A binder for this site on the replication initiation protein of Acinetobacter baumannii faces a mixed chemical problem. Aromatic and aliphatic side chains, which favor burial, lie among charged groups and loop backbone, which give up water only at a cost. All structures and effects on binding described here come from computational prediction, not laboratory testing.

Target sequence: MINRLYENLPKKPYCTSDFFGLKIRDKKQAIRHSHIQINHPNFKRYIVIDADYPGAATAWRYDFDDNIPVPNLIVVNPENTHCHFYYELEAPVSFTESSSKRAQEFYNSVSKKLTEVLKGDSKYVGLIAKNPAHEKWIVEVPR

Starting binder, a 93-residue minibinder: MSEKEILEIVDKILEQIENDELDLKFNKKAVKALKKEAPDSDLGKVVIQLLKHLIELEENGEDSEETKQNIKQFAKAVKEGGPDAKSALFSNI

Predicted structure:
């Protein structure tokens, strides 16, 4: 999955390792940063949910509703146990001006519903995410 | 500079991209004004980065649609997040 994620990155993704140093780099350099733009701006393949509460990586399986879809990746901050849940779509959703608004609305609706069921941050927009290739994070591949 | 005035600059970024008419003079003035009048604003710091990327695109002659769409996407997120744009874009690290 991480190889597909890398291949699907924009050519020059936004990235940062600090909040205010937002940078545009080619993807070879961008992958070295703790946070990276995860979706191509026109073709979104990933839904990322920001869970900013302790123990989130465990709670989704054991403490919440049994009907929660299994994430493809969980990227965990080991210092505070907050995480990002990654869901990979089978086909990207196009966000160009000529694209279907129904598909875009469905993508946003699914993202909103996943946020609700995972008790995620409703203000998070999913543009910059914890980079699963960065050594700072613990990466889990749930089944 | 108020958050409303900063968000008006974001509107100008979006207009430039939508009209495919970059305004280098405006963008450079906006960076200078933000640094002088809103140096401690988290919102202003993000908008400065978007403006700088737009300036770089124009000065380097790179007419990348991908880069323009990246800036547009981030500018829209800043507009929608308003005072919460920092946490909306970056999640609480």
């Amino acid at each position: 999955m991480i190889n597909r994620l890398y291949e699907n990155l924009p050519k020059k993704p936004y990235c940062t390792s600090d909040f205010f140093g937002l940078k545009i780099r080619d993807k070879k350099q961008a992958i070295r940063h703790s946070h990276i733009q995860i979706n191509h701006p026109n073709f979104k393949r990933y839904i990322v949910i920001d869970a900013d509460y302790p123990g989130a990586a465990t709670a989704w399986r054991y403490d919440f509703d049994d009907n929660i879809p299994v994430p493809n990746l969980i990227v965990v901050n080991p210092e505070n146990t907050h995480c990002h849940f990654y869901y990979e779509l089978e086909a990207p959703v196009s966000f160009t001006e000529s694209s279907s608004k129904r598909a875009q609305e469905f993508y946003n609706s699914v993202s909103k519903k996943l946020t609700e069921v995972l008790k995620g941050d409703s203000k998070y927009v999913g543009l910059i995410a914890k980079n699963p290739a960065h050594e700072k994070w613990i990466v889990e591949v749930p089944r | 500079m108020s958050e409303k005035e900063i968000l008006e600059i974001v509107d100008k970024i979006l207009e430039q991209i939508e009209n495919d008419e970059l305004d280098l003079k405006f963008n450079k003035k906006a960076v200078k004004a933000l640094k002088k009048e809103a140096p401690d604003s988290d919102l202003g710091k993000v908008v400065i980065q978007l403006l700088k990327h737009l300036i770089e695109l124009e000065e380097n002659g790179e007419d990348s649609e991908e880069t323009k769409q990246n800036i547009k996407q981030f500018a829209k997120a800043v507009k929608e997040g308003g005072p919460d744009a920092k946490s909306a874009l970056f999640s609480n690290i």

Each variant is made from, and compared with, the best design so far, called the template. All changes are in the binder.

With V46F, the complex is predicted to be more tightly bound. The binder's Val46, in helix 3, has no steady partner, whereas phenylalanine reaches target Phe20. The larger ring probably buries nonpolar surface that valine leaves uncovered. This variant becomes the template.

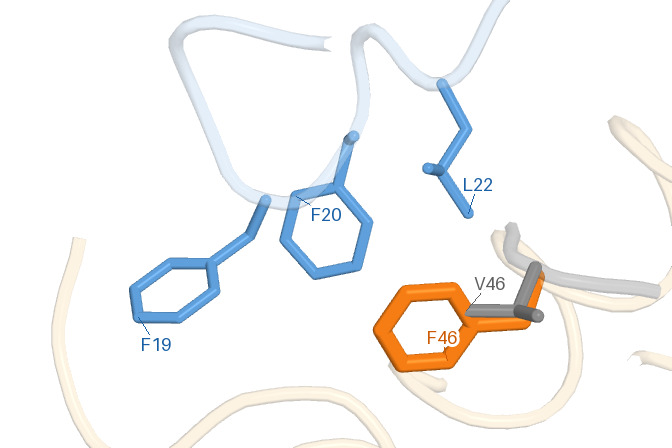
V46F near target Phe19, Phe20 and Leu22, with the old side chain gray, the new one orange and target residues blue. Here and below, any dashes link polar atoms that lie close in one sampled model; the discussion ignores those that don't recur across predictions.

N70D+K86R is predicted to weaken binding greatly. In the template, the binder's Asn70 (helix 4) hydrogen-bonds to target Gln37 and the Lys12 backbone, while binder Lys86 (helix 5) rests against target Phe19. The variant cannot be placed reliably on the target, so its contacts are unknown. Aspartate's inability to donate a side-chain hydrogen bond is only one possible cause.

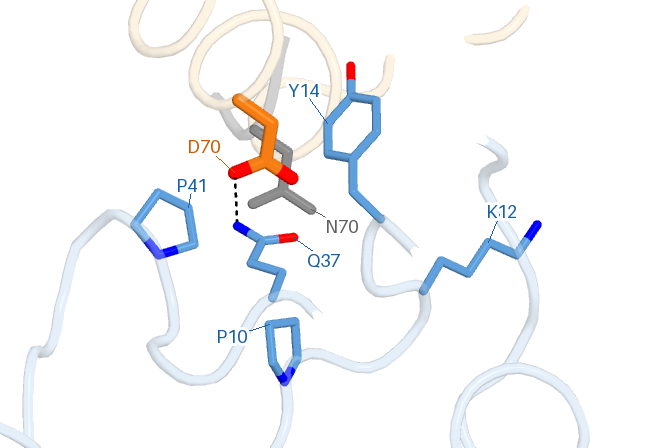
N70D beside target Lys12, Tyr14, Gln37 and Pro41.

If the binder undergoes H53N, the complex is expected to form about as readily. Like histidine, asparagine at this helix 3 position hydrogen-bonds to target Tyr14 and lies against Tyr14 and Ile24, although the bond to the target's Leu22 backbone lapses. The ring appears dispensable, but the template stays.

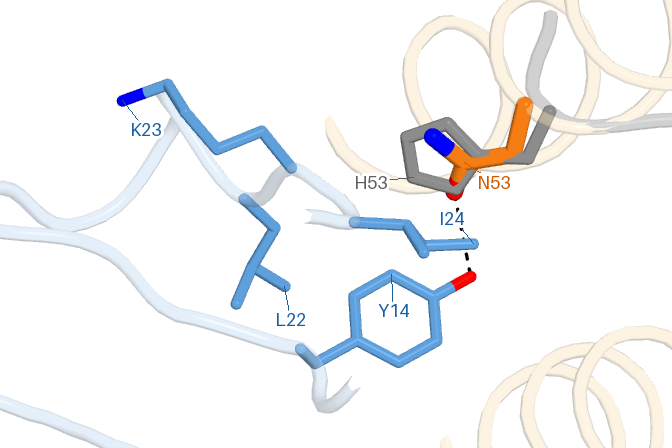
H53N with target Tyr14, Leu22, Lys23 and Ile24.

With D42M+E66M, the modelled complex is far more loosely bound. The binder's Met42, in helix 3, adds contact with target Phe19. In helix 4, however, binder Glu66 hydrogen-bonds to target His40 and the backbone of Lys11 and Lys12, and methionine keeps none of these bonds. Their loss plausibly outweighs the added nonpolar contact.

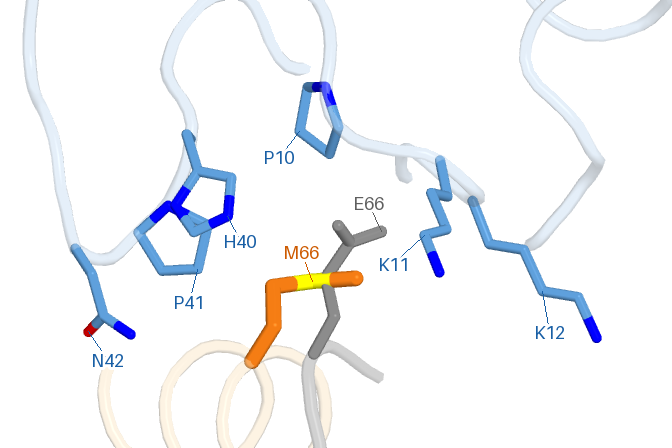
E66M near target Lys11, Lys12, His40 and Pro41.

I71A+D84E+N92V is predicted to weaken binding. In the binder's helix 4, Ala71 gives up most of isoleucine's contact with target Tyr14 and Ile24. In the binder's loops, Val92 loses asparagine's hydrogen bond to target His82, while Glu84 preserves the salt bridge to target Lys123. Either loss could be responsible.

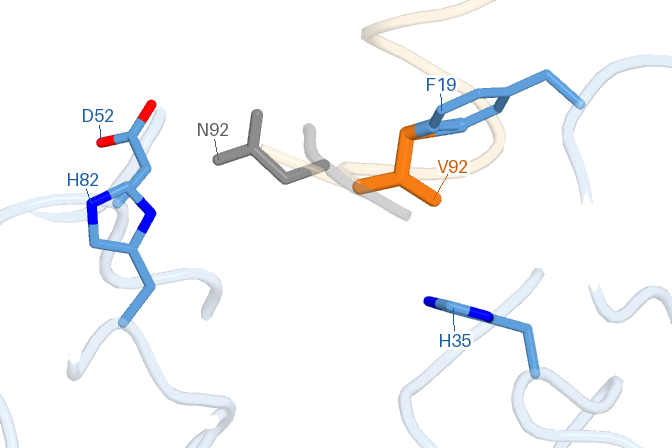
N92V with target His35, Asp52 and His82.

If the binder undergoes E66Y+Q69M, the complex is expected to form less readily. Binder Tyr66 keeps a hydrogen bond to the target's Lys12 backbone but not those to Lys11 and His40. Binder Met69 only grazes target Pro41, on which glutamine rested. Both changes in helix 4 seem to loosen the fit.

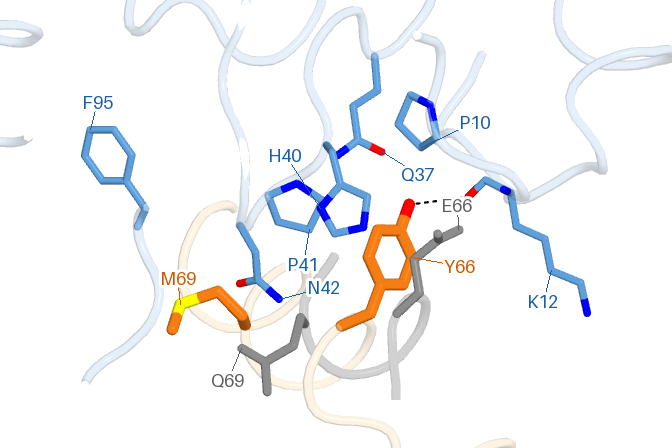
E66Y+Q69M beside target Pro10, Lys12, His40 and Pro41.

With Q49D+N70S+S91E, the complex is predicted to be much more tightly bound. In helix 3, binder Asp49 hydrogen-bonds to the target backbone at Leu22, where glutamine used Phe20. The smaller binder Ser70 retains target Tyr14 and Gln37 as partners. In the binder's terminal loop, Glu91 trades serine's hydrogen bond to target Asp50 for one to His35 and a salt bridge to Lys130. That charge pairing is an attractive explanation, though it is not isolated. All three changes enter the template.

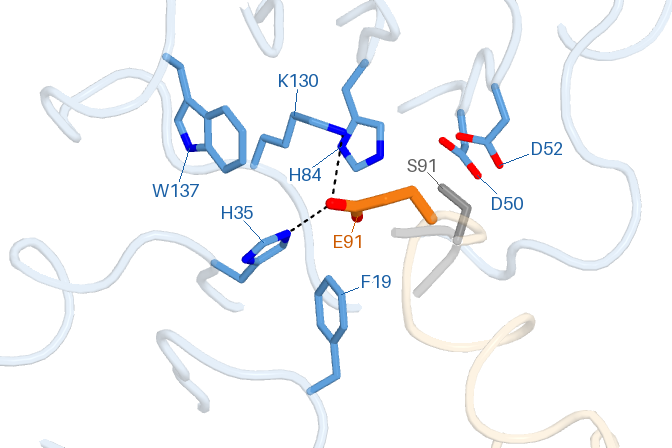
S91E among target Phe19, His35, Asp50 and Lys130.

K45R is predicted to leave binding much as it is. Both side chains lie against target Phe20 from helix 3, so the guanidinium group finds no new partner. The change is not kept.

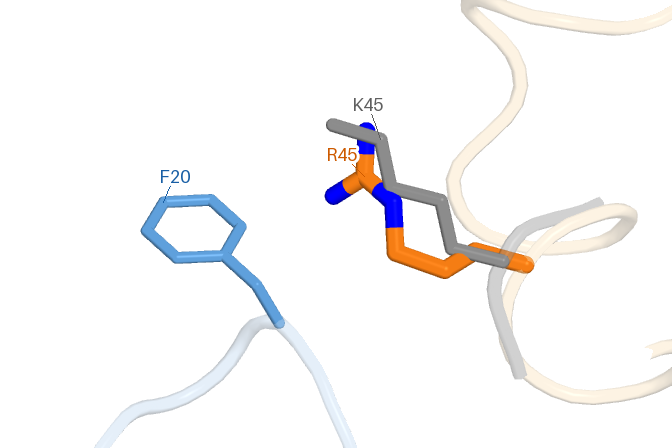
K45R next to target Phe20.

If the binder undergoes D49E+D84E+L89I, the complex is expected to form far less readily. Binder Ile89, in helix 5, gains a backbone hydrogen bond with target Ile128. But binder Glu49 loses the bond to the target's Leu22 backbone, and binder Glu84 this time misses target Lys123. An extra methylene may misplace a carboxylate, or the altered helix 5 may shift its neighbors.

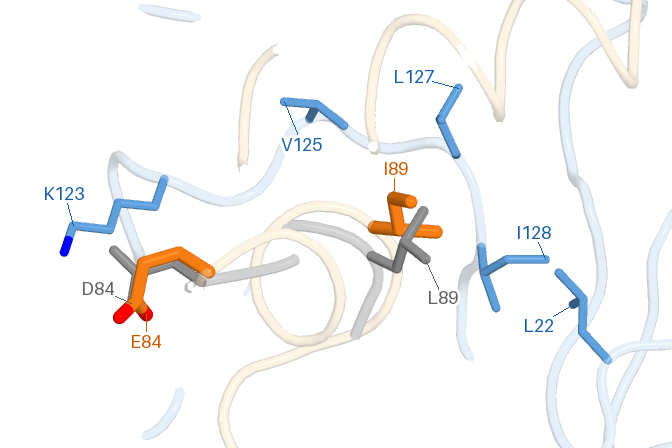
L89I+D84E near target Lys123, Val125, Leu127 and Ile128.

With E18D+E66L, the modelled complex is more loosely bound. Shortening the binder's Glu18, in helix 1, removes a close approach to the like-charged target Glu97, which should help. Yet binder Leu66 touches only target His40 and cannot reproduce glutamate's hydrogen bonds, making it the likelier cause.

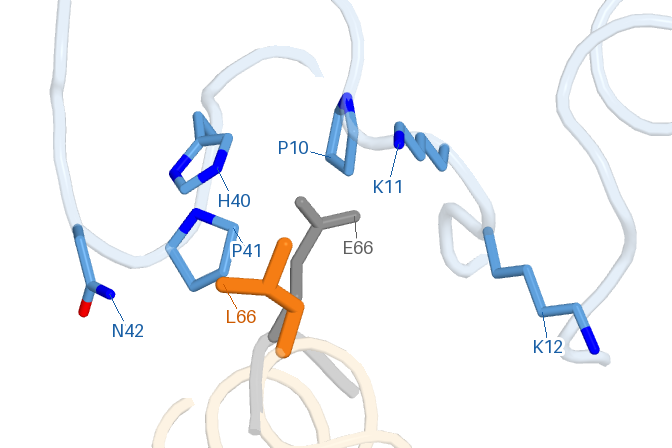
E66L with target Pro10, Lys11, His40 and Pro41.

E62D+I93Q is predicted to strengthen binding. In the loop before helix 4, binder Asp62 maintains the salt bridge to target Lys12. The binder's terminal Gln93 leaves target Phe19, isoleucine's partner, and merely brushes Asn80. These contacts do not explain the gain, though small additions appear at target Gly21, Leu22 and Ile24. Both changes join the template.

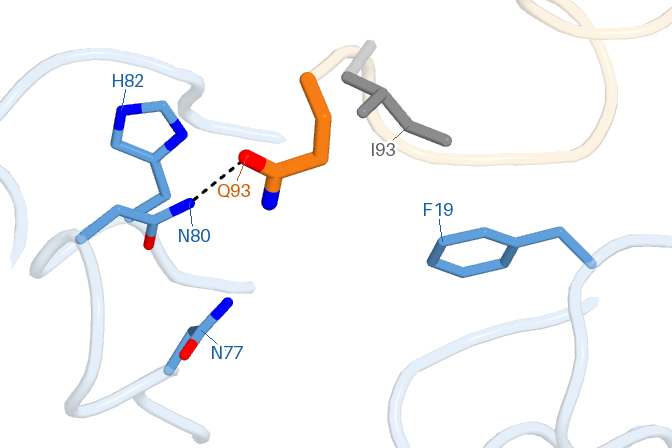
I93Q near target Phe19, Asn77 and Asn80.

If the binder undergoes E66Y+S70Y+N92H, the complex is expected to form much less readily. Binder Tyr66 loses glutamate's hydrogen bonds. Binder Tyr70 spreads over target Pro10, Lys12, Tyr14 and Pro41 but drops the bond to Gln37, and binder His92 drops one to target Asp121. Added bulk seems a poor substitute for polar pairing here.

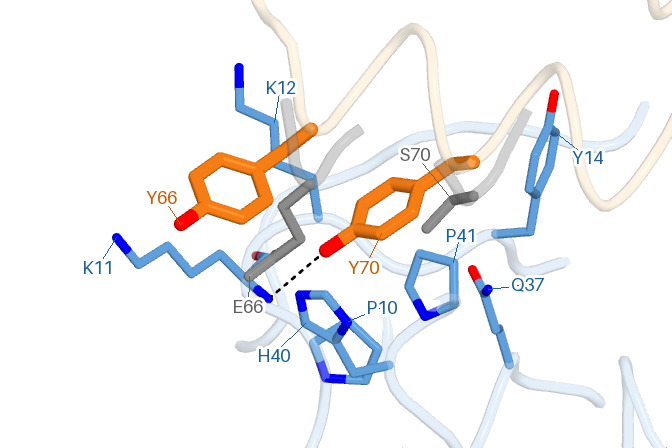
S70Y+E66Y beside target Lys12, Tyr14, Gln37 and His40.

With E21K, the complex is predicted to be about as tightly bound. Neither side chain at this binder loop position has a steady target contact, which probably explains why reversing the charge matters so little. The template is unchanged.

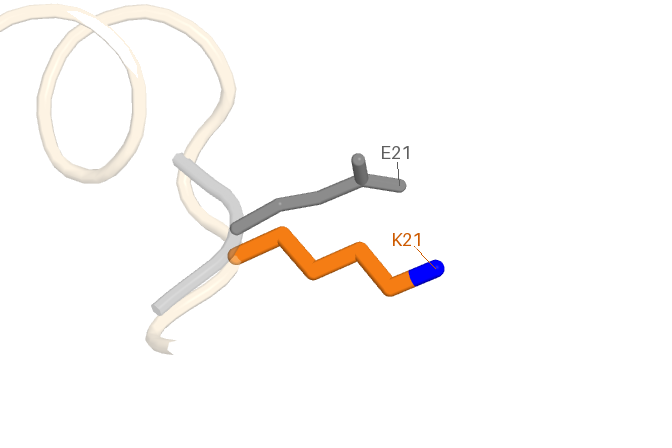
E21K, with no target residue close enough to draw.

H53N+T67V is predicted to strengthen binding. Binder Asn53 now keeps hydrogen bonds to both target Tyr14 and the Leu22 backbone. In helix 4, valine replaces threonine's hydroxyl with a methyl and touches target Lys12 as well as Ile24. A salt bridge also appears between binder Glu56 and target Arg25. Since H53N alone was neutral on an earlier template, T67V or the combination probably supplies the gain. Both are carried forward.

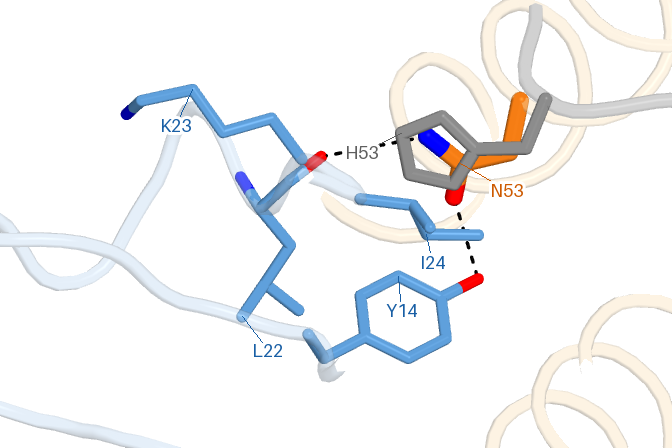
H53N among target Tyr14, Leu22, Lys23 and Ile24.

If the binder undergoes Q93I, the complex is expected to form about as readily. In the current template, binder Gln93 lies against target Phe19, while the restored isoleucine has no steady partner. The terminus appears to contribute little, and glutamine stays.

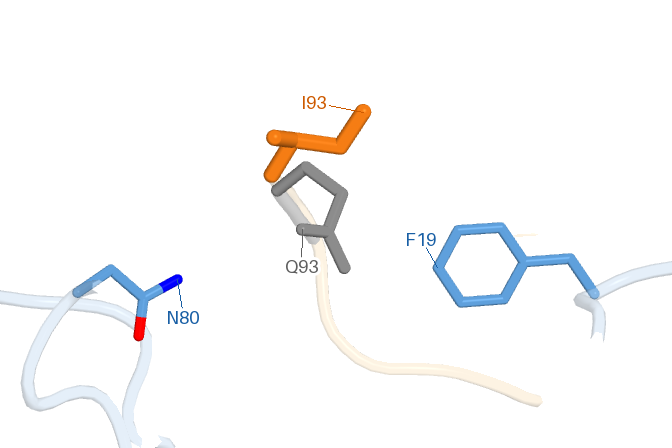
Q93I with target Phe19 and Asn80.

With E66M+F90V, the modelled complex is more loosely bound. Binder Met66 again forfeits hydrogen bonds to the target's Lys11 and Lys12 backbone. In the binder's terminal loop, Val90 still touches target Phe19, His35 and Ile128 but falls short of Thr16 and Leu22, which phenylalanine reaches. Lost polar pairing and incomplete filling may both contribute.

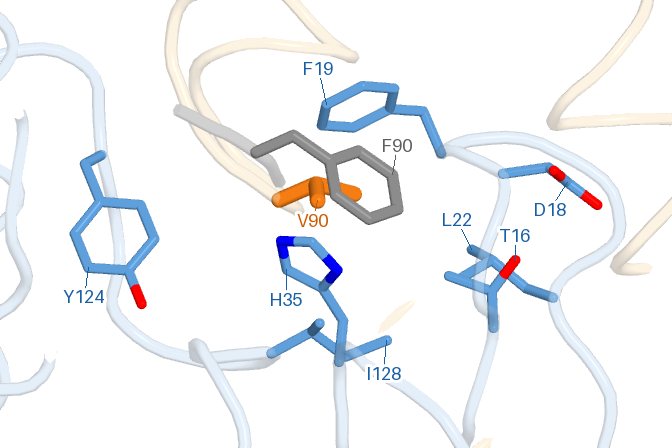
F90V among target Thr16, Phe19, Leu22 and Ile128.

F46V is predicted to weaken binding. The binder's Phe46 covers target Phe20 and Leu22, whereas valine reaches neither. This reversal mirrors the first variant and supports the value of a large nonpolar group here.

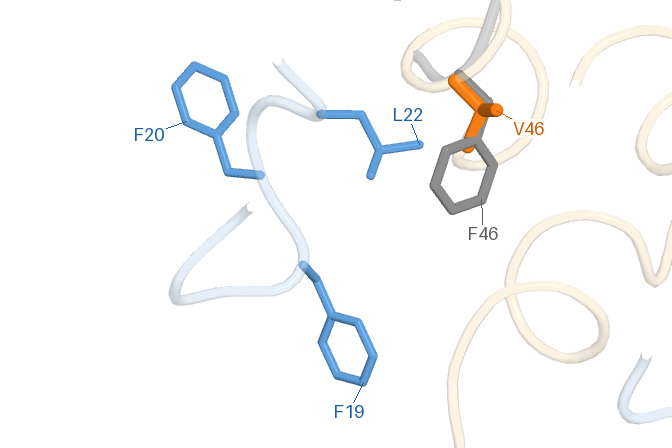
F46V near target Phe19, Phe20 and Leu22.

If the binder undergoes N53I, the complex is expected to form far less readily. Isoleucine still touches target Tyr14 and Ile24 but loses the hydrogen bonds to Tyr14 and the Leu22 backbone, and binder Ile71 loses its contacts too. Histidine and asparagine both serve at this position, so hydrogen bonding appears to be what it requires.

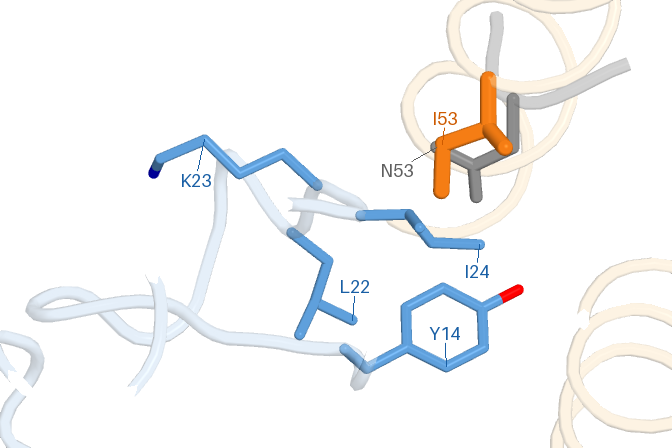
N53I beside target Tyr14, Leu22, Lys23 and Ile24.

With A88K, the complex is predicted to be about as tightly bound. This helix 5 residue pairs with target Val125 backbone to backbone, a bond available to either amino acid. Lysine adds contact with Val125, while binder Asp84 loses some with target Lys123. The change is not kept.

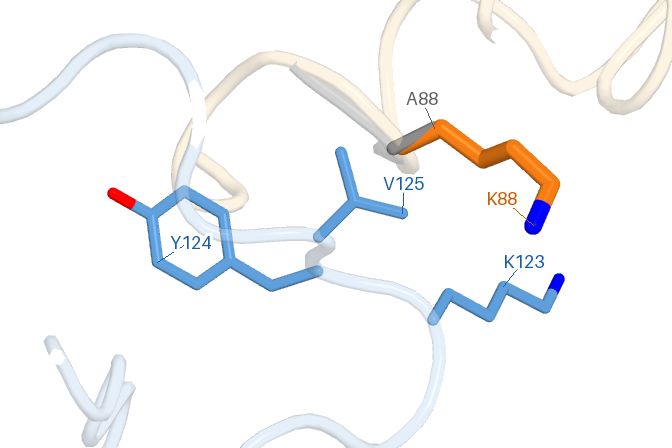
A88K with target Lys123, Tyr124 and Val125.

The best design overall carries V46F+Q49D+H53N+E62D+T67V+N70S+S91E+I93Q. It is predicted to bind far better than the starting binder, with a confidently modelled interface.

Final sequence: MSEKEILEIVDKILEQIENDELDLKFNKKAVKALKKEAPDSDLGKFVIDLLKNLIELEENGDDSEEVKQSIKQFAKAVKEGGPDAKSALFENQ

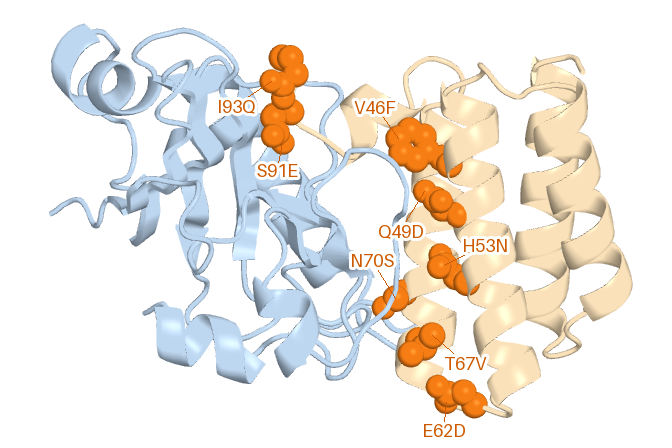
The final complex, with the target pale blue, the binder pale orange and side chains that differ from the start as orange spheres.

The predictions favor a binder that covers nonpolar patches while satisfying the polar groups between them. The clearest preferences, each tested singly, are for phenylalanine at binder position 46, over target Phe20 and Leu22, and a hydrogen-bonding side chain at 53, facing target Tyr14. Binder Val67, Ile71, Phe74 and Phe90 extend the nonpolar cover across target Tyr14, Phe19, Ile24 and Ile128, though none is tested alone.

Combined changes suggest keeping binder Glu66 against the target's Lys11 and Lys12 backbone, since every variant replacing it is predicted to bind less well. They also favor short polar side chains at binder positions 49 and 70. Carboxylates at binder positions 56, 62, 84 and 91 meet target Arg25, Lys12, Lys123 and Lys130, respectively. Binder positions 21, 45, 88 and 93 tolerate the changes tried. The models chiefly warn against shrinking well-seated nonpolar side chains and against trading hydrogen bonds for hydrophobic bulk.